Nanobody design against a Eubacteriales transcriptional regulatory protein

The starting design was a 118-residue nanobody (VHH) set against a largely helical surface of its target, the C-terminal part of a transcriptional regulatory protein from Eubacteriales. All structures and binding effects here were computed, not measured.

Target sequence: MNPIINRKQDILYKDLAVDLTAHRVSRAGHELLLTPREFALLAVLVTHCDTALSRSQLLEAAWGYAFIGESRTVDVHINRLRRKLGLQNDIQTVYKVGYRLNSAN

Starting design, numbered sequentially and not by an antibody scheme: QGQLVESGGGLVQPGGSLRLSCADAGDLFILSVMAWYRQAPGKERELVARIAIVGYANYADFVKGRFTISRDNAKSTLYLQMNSLKPEDTAMYYCARRRVTSGGSDYWGQGTRVTVSA

The predicted pose of the binder on its target:
Amino acid sequence: MNPIINRKQDILYKDLAVDLTAHRVSRAGHELLLTPREFALLAVLVTHCDTALSRSQLLEAAWGYAFIGESRTVDVHINRLRRKLGLQNDIQTVYKVGYRLNSAN
Amino acid sequence: QGQLVESGGGLVQPGGSLRLSCADAGDLFILSVMAWYRQAPGKERELVARIAIVGYANYADFVKGRFTISRDNAKSTLYLQMNSLKPEDTAMYYCARRRVTSGGSDYWGQGTRVTVSA
């Protein structure tokens, strides 16, 4: 009987490894600690690199309707991701649209 | 475009349970908000439950805690656990996939029939 091999789906963004199955992000093998809500937002950004996403799109894709409310909640979590992951120059605010994670640099 | 394949429908007595599954053969599952919709004869199709990419769920009011949506991203499979079934839950149940960047229509499966009767 062959063991069931769970396929690990890591998304690589620069030196970050984002494990969508374990809900973990690491750099050089060291886990970076995110809340579940922060991780969900990161997961949407890394799976949609170079695409500007509105706050409404981010709310739905990352959190469903569980956190439908003020769009400032998205802004707070974006700022936390920038700080915790060092992505200040990578997560771009796109004027009148929302946010984009840039792949090129 | 991938294929959504629903299973797990059938005939069940009131108060019974069913677990619906939807397998996504393509690579779009992890990029997508997933949902279950239903359509009873003579009625409009309605949302049952929706689940975000990493598992946050939202439910229609009529579910009232009886159903649980879940997703297994490693297996590209969507689930609906249906408990305390009532005759009014009788419908065709559809799996749907919606890409985050699309403002358009969901991609739909062919459906699986659920019948709740004595």

In the binder's CDR1, Leu31 rested on target Thr47, and Val33 on target Glu60 and Ala61. In CDR2, Ala52, Val54 and Tyr56 covered target Ala40, Ala62 and Trp63, while Ile53 made a main-chain hydrogen bond with target Ala61. In CDR3, Val100 lay against target His48 and Ala61. Binder Arg50 and Arg98 both formed salt bridges with target Glu60. Each new design was made from, and compared with, the best so far, called the working design.

1. The L31T/A52V/I53L variant of the binder was predicted to keep its affinity. Binder Thr31 still met target Thr47, Val52 shifted onto target Ala61, and the Val54 backbone gained a hydrogen bond to target His23. Binder Arg50 lost its salt bridge and position 53 its main-chain bond, so gains and losses may have cancelled. The starting design was retained.

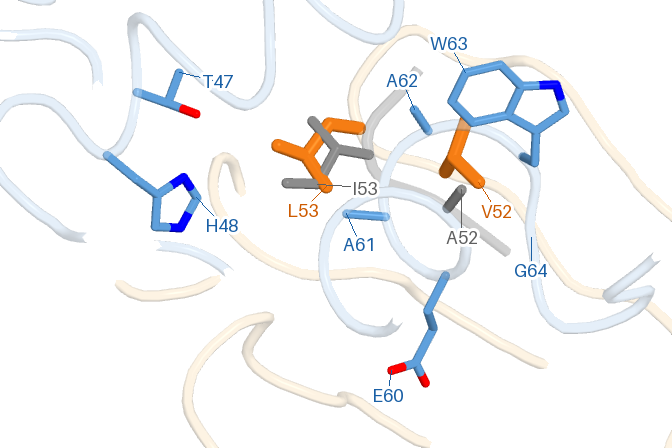
A52V/I53L near target Thr47, Ala61 and Trp63, with old side chains gray, new ones orange and target residues blue. Each close-up shows one of several predicted models, with close polar atoms joined by dashes; the discussion ignores those that don't recur across predictions.

2. Summary for V33I/I53N: a predicted setback. Both original residues had engaged target Ala61, but the variant could not be placed reliably. A polar asparagine may have suited this largely nonpolar patch poorly, although its effect could not be separated from that of the larger binder Ile33.

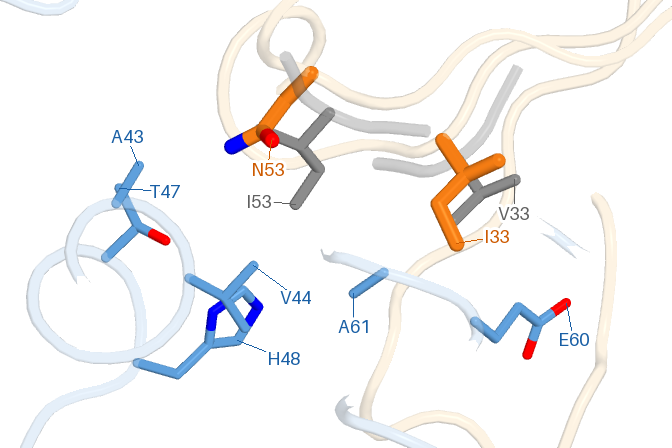
V33I/I53N with target Val44, Thr47, Glu60 and Ala61.

3. Variant L31N/I53L/Y56F was predicted to be affinity-enhancing. Binder Phe56, lacking the tyrosine hydroxyl, kept target Ala40 and Trp63 and added Pro36 and Arg37. Binder Leu53 now packed against target Ala61 as well as bonding to it, and binder Val100 reached the target's own Leu53. Binder Asn31 only grazed target Thr47 and His48. Better nonpolar packing was a plausible cause, and this became the working design.

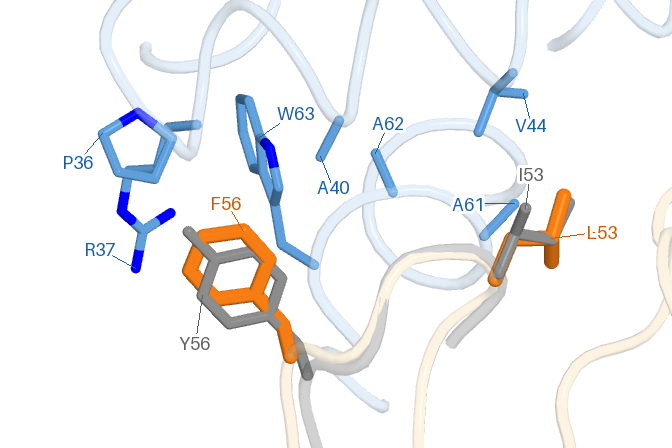
I53L/Y56F with target Pro36, Arg37, Ala40, Ala61 and Trp63.

4. The N31V/L53V/T101L variant was computed to lose affinity. Binder Val31 settled on target Thr47, and Leu101 on target His48 and Thr51, but the shorter Val53 no longer packed against target Ala61. Binder Asn58 also lost a hydrogen bond to the target Trp63 backbone. The added hydrophobic contacts apparently did not repay these losses.

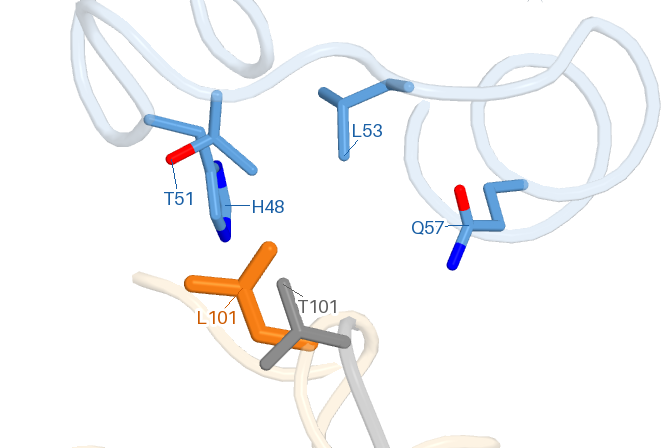
T101L with target His48, Thr51, Leu53 and Gln57.

5. For R50K/L53V, the prediction was a setback. Binder Lys50 preserved the salt bridge with target Glu60 but lacked arginine's packing against that residue and target Ala66. Binder Val53 touched target Val44 and Ala61, while Asn58 lost its hydrogen bonds to the target backbone at Trp63 and Gly64. Conserving the charge did not conserve the surrounding contacts, though either mutation could have been responsible.

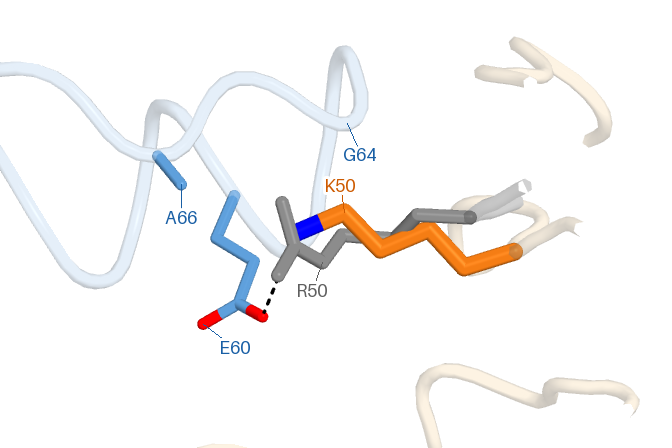
R50K with target Glu60, Gly64 and Ala66.

6. Variant A52R/F56G was modelled as strongly affinity-lowering, and no dependable complex emerged. Binder Ala52 had fitted against target Ala62 and Trp63, where a long, charged arginine probably lacked room. Glycine removed the ring that had covered target Pro36, Arg37, Ala40 and Trp63.

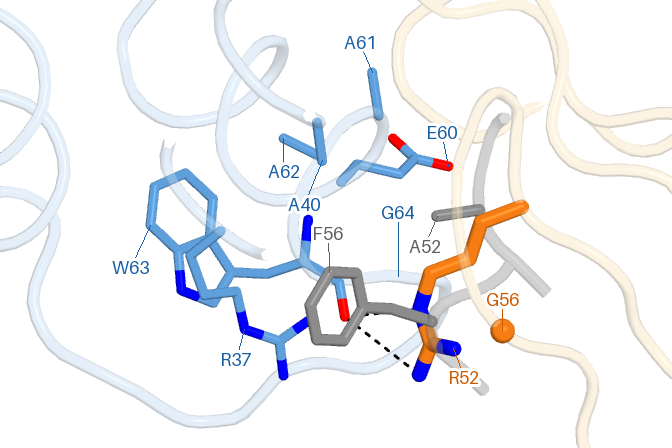
A52R/F56G with target Arg37, Ala40, Ala62 and Trp63.

7. The V100N/T101Q variant lost much of its predicted affinity, and its placement was uncertain. Binder Val100 had nestled among target His48, Leu53 and Ala61, whereas Thr101 had only skimmed the surface. Putting a polar amide into valine's hydrophobic seat was the likelier cause, though it was not tested alone.

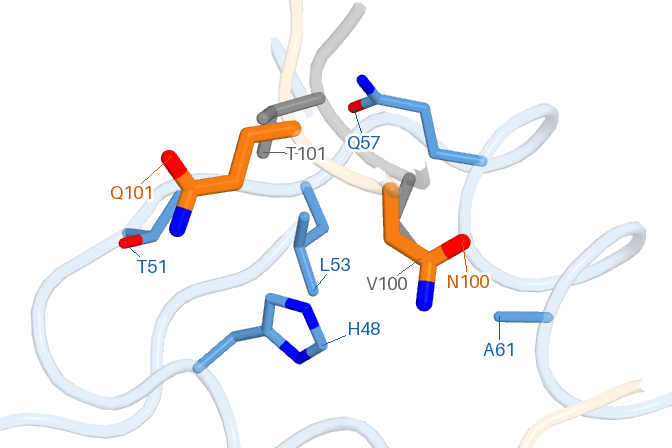
V100N/T101Q with target His48, Leu53, Gln57 and Ala61.

8. Summary for A52L/L53M: a computed setback. Binder Leu52 extended to target Gly64, and Met53 left target Ala61 for Val44 and Thr47. Despite new contacts elsewhere, binder Phe56 lost target Trp63, and target Glu60 lost its packing with binder Val33 and its bridge to Arg50. The longer side chains may have displaced CDR2.

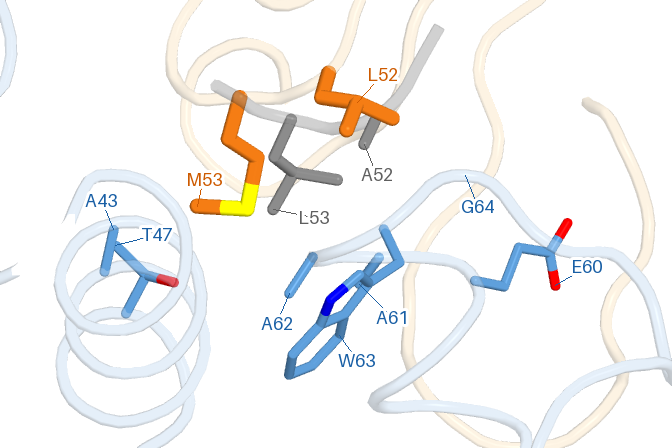
A52L/L53M with target Thr47, Ala61, Trp63 and Gly64.

9. Variant V33I/R50T/T101Q was predicted to be affinity-lowering. Binder Ile33 kept valine's partners, and Gln101 gained a hydrogen bond to target Thr51. However, the short, neutral Thr50 gave up the salt bridge with target Glu60, and binder Asn58 lost its bond to target Trp63. These losses probably outweighed the gains.

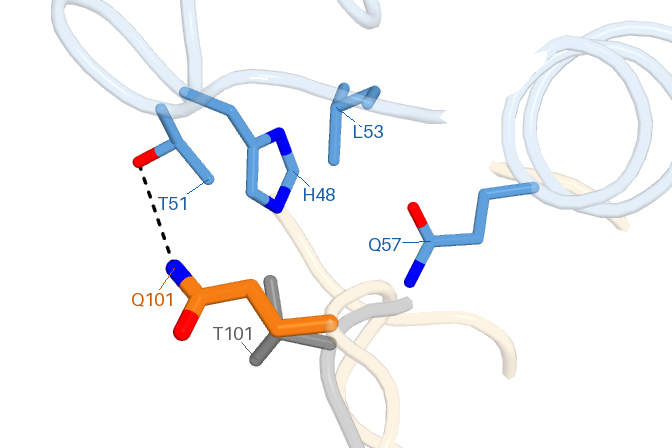
T101Q with target His48, Thr51, Leu53 and Gln57.

10. The A52V/S102A variant gained predicted affinity. Binder Val52 lay on target Ala61 and Ala62, where alanine had met Ala62 and Trp63. Binder Asn31 now hydrogen-bonded to target Thr47 and His48, and binder Leu53 traded its main-chain bond for packing on target Ala43. The binder's Arg50 salt bridge and Val33 contact with target Glu60 were lost. Since position 102 made no lasting contact, a small reseating by valine seemed the likelier cause. Both mutations entered the working design.

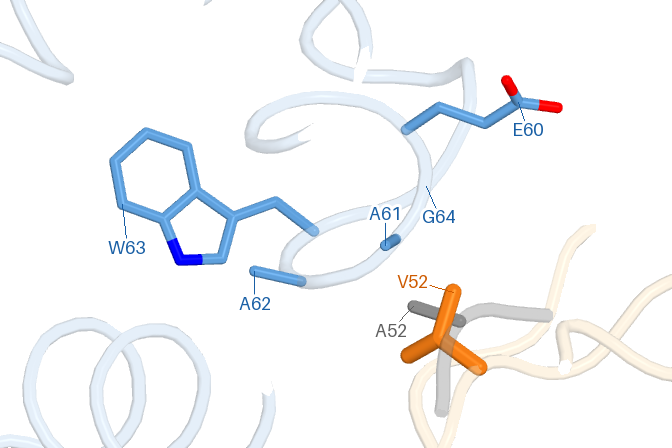
A52V with target Glu60, Ala61, Ala62 and Trp63.

11. For N31L/V52M/F56Q, the prediction was a large setback, with no trustworthy binding geometry. In the binder, Leu31 could not reproduce asparagine's side-chain bond to target Thr47, Met52 added length against target Ala61 and Ala62, and Gln56 replaced a well-packed ring with a polar group. Any of these could have contributed.

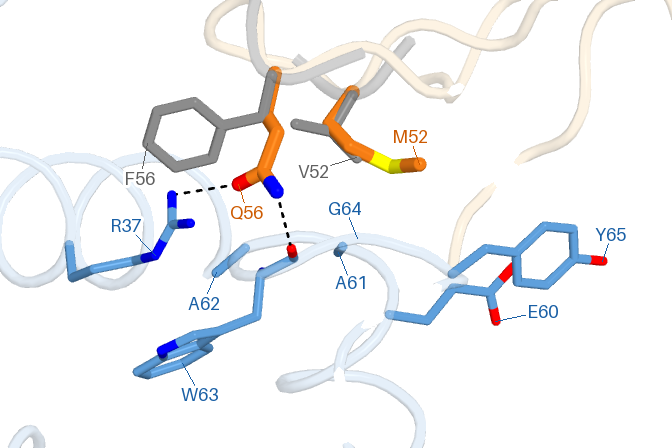
V52M/F56Q with target Arg37, Ala61, Ala62 and Trp63.

12. Variant V52W/L53I was computed to be strongly affinity-lowering and could not be positioned with confidence. Tryptophan was probably too large for valine's place on target Ala61 and Ala62. Isoleucine had been accommodated at binder position 53 initially, but might here have disturbed leucine's packing on target Leu20, Ala43 and Thr47.

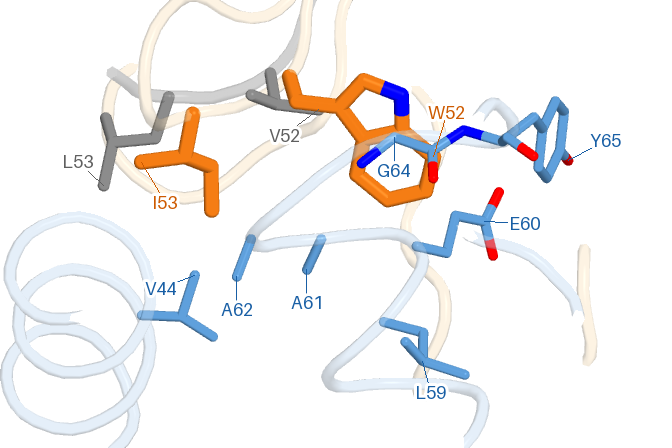
V52W/L53I laid onto the earlier design's pose, with target Val44, Leu59, Ala61 and Ala62.

13. The I30D/V52F/T101M variant suffered a large loss of predicted affinity, leaving its contacts unresolved. Binder Ile30 and Thr101 had only brushed the target, so a bulky Phe52 crowding target Ala61 and Ala62 was the simplest explanation. The new charge at binder Asp30 could also have mattered.

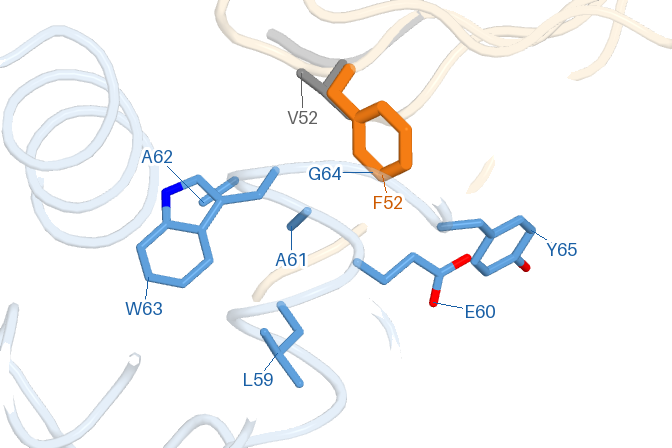
V52F laid onto the earlier design's pose, with target Leu59 through Tyr65.

14. Summary for L28F/D106L: a predicted improvement. The mutations put an aromatic ring in CDR1 and removed a negative charge from CDR3, yet neither position touched the target consistently, before or after. Binder Asn31 even lost its backbone bond to target His48, so the contacts did not explain the gain. Both mutations joined the working design.

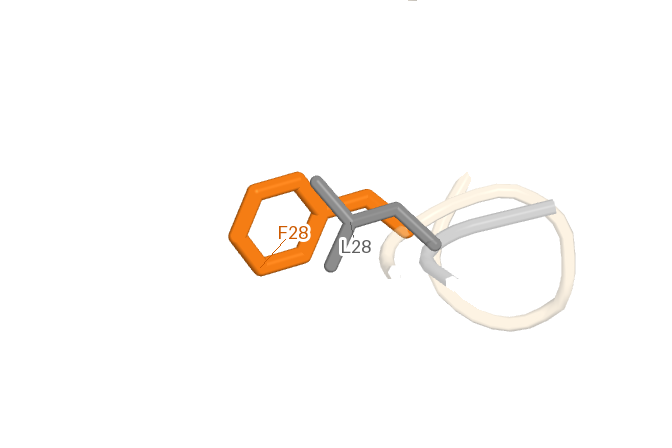
L28F, with no target residue close enough to be drawn.

15. Variant N31V/V33T/L53V was modelled as strongly affinity-lowering and gave no reliable complex. Binder Val31 lacked the amide that had bonded to the target Thr47 backbone, Thr33 added polarity beside target Glu60, and Val53 shortened the side chain resting on target Ala43. Their separate costs remained unknown.

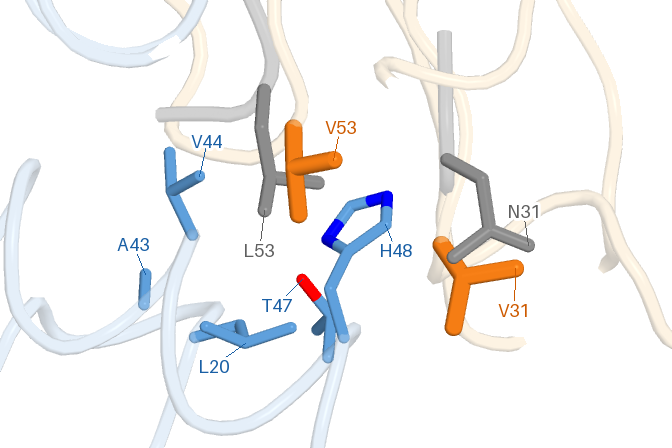
N31V/L53V with target Leu20, Ala43, Thr47 and His48.

16. The L53F/T101S variant was predicted to lose affinity sharply. Binder Phe53 kept target Ala43 and reached Leu20, while Ser101, like threonine, made only glancing contact. Binder Phe56 lost target Trp63, perhaps because the new ring shifted CDR2, but these modest changes hardly explained so large a drop.

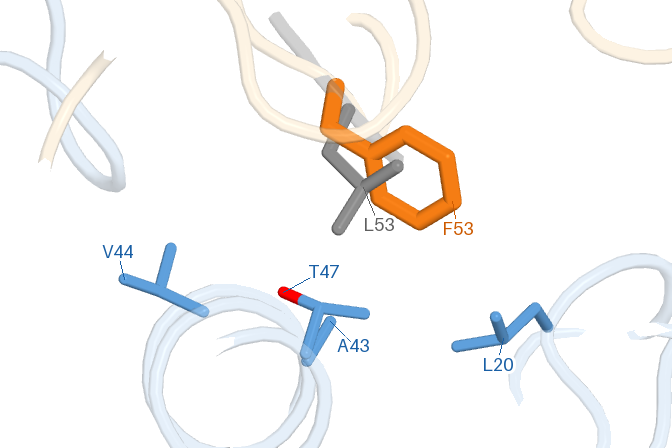
L53F with target Leu20, Ala43, Val44 and Thr47.

17. Summary for R50T/F56W: a neutral change in predicted binding. Binder Trp56 kept phenylalanine's partners and added target Arg37, while Val52 lost target Ala62. Binder Thr50 made no stable contact, but Arg50 had by now only grazed target Gly64, so its removal probably cost little. The working design stayed unchanged.

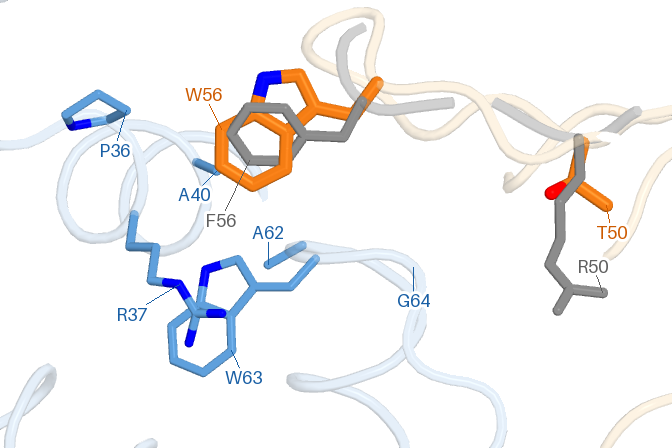
R50T/F56W with target Pro36, Arg37, Trp63 and Gly64.

The best overall was design 14, which carried L28F/L31N/A52V/I53L/Y56F/S102A/D106L. It had a confidently modelled interface and was predicted to bind far better than the starting design.

Final design: QGQLVESGGGLVQPGGSLRLSCADAGDFFINSVMAWYRQAPGKERELVARIVLVGFANYADFVKGRFTISRDNAKSTLYLQMNSLKPEDTAMYYCARRRVTAGGSLYWGQGTRVTVSA

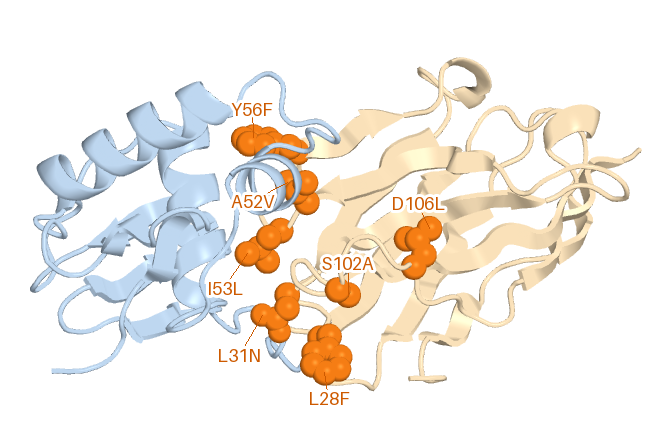
The final complex, with the target pale blue, the binder pale orange and side chains that differ from the start as orange spheres.

The predictions favored a closely fitted, hydrophobic CDR2. Binder position 52 did best with valine against target Ala61 and Ala62, and every design with a larger residue there fared worse. Leucine was preferred at binder position 53, on target Ala43, while Val54 covered target Phe39 and Ala40 and bonded through its backbone to target His23. Binder position 56 called for an aromatic ring, such as phenylalanine or tryptophan, over target Pro36, Ala40 and Trp63.

Around this core, the predictions favored binder Asn31 bonding to the target Thr47 backbone, Val33 and the never-mutated Arg98 meeting target Glu60, and a nonpolar Val100 among target His48, Leu53 and Ala61. Binder Arg50 seemed dispensable once its salt bridge had gone, and Phe28 with Leu106 helped without steady contact. Because mutations always came in groups, these preferences were inferences. They argued against bulk at binder position 52, exchanging leucine at 53, removing the ring at 56, and placing valine at 31 or a polar side chain at 100.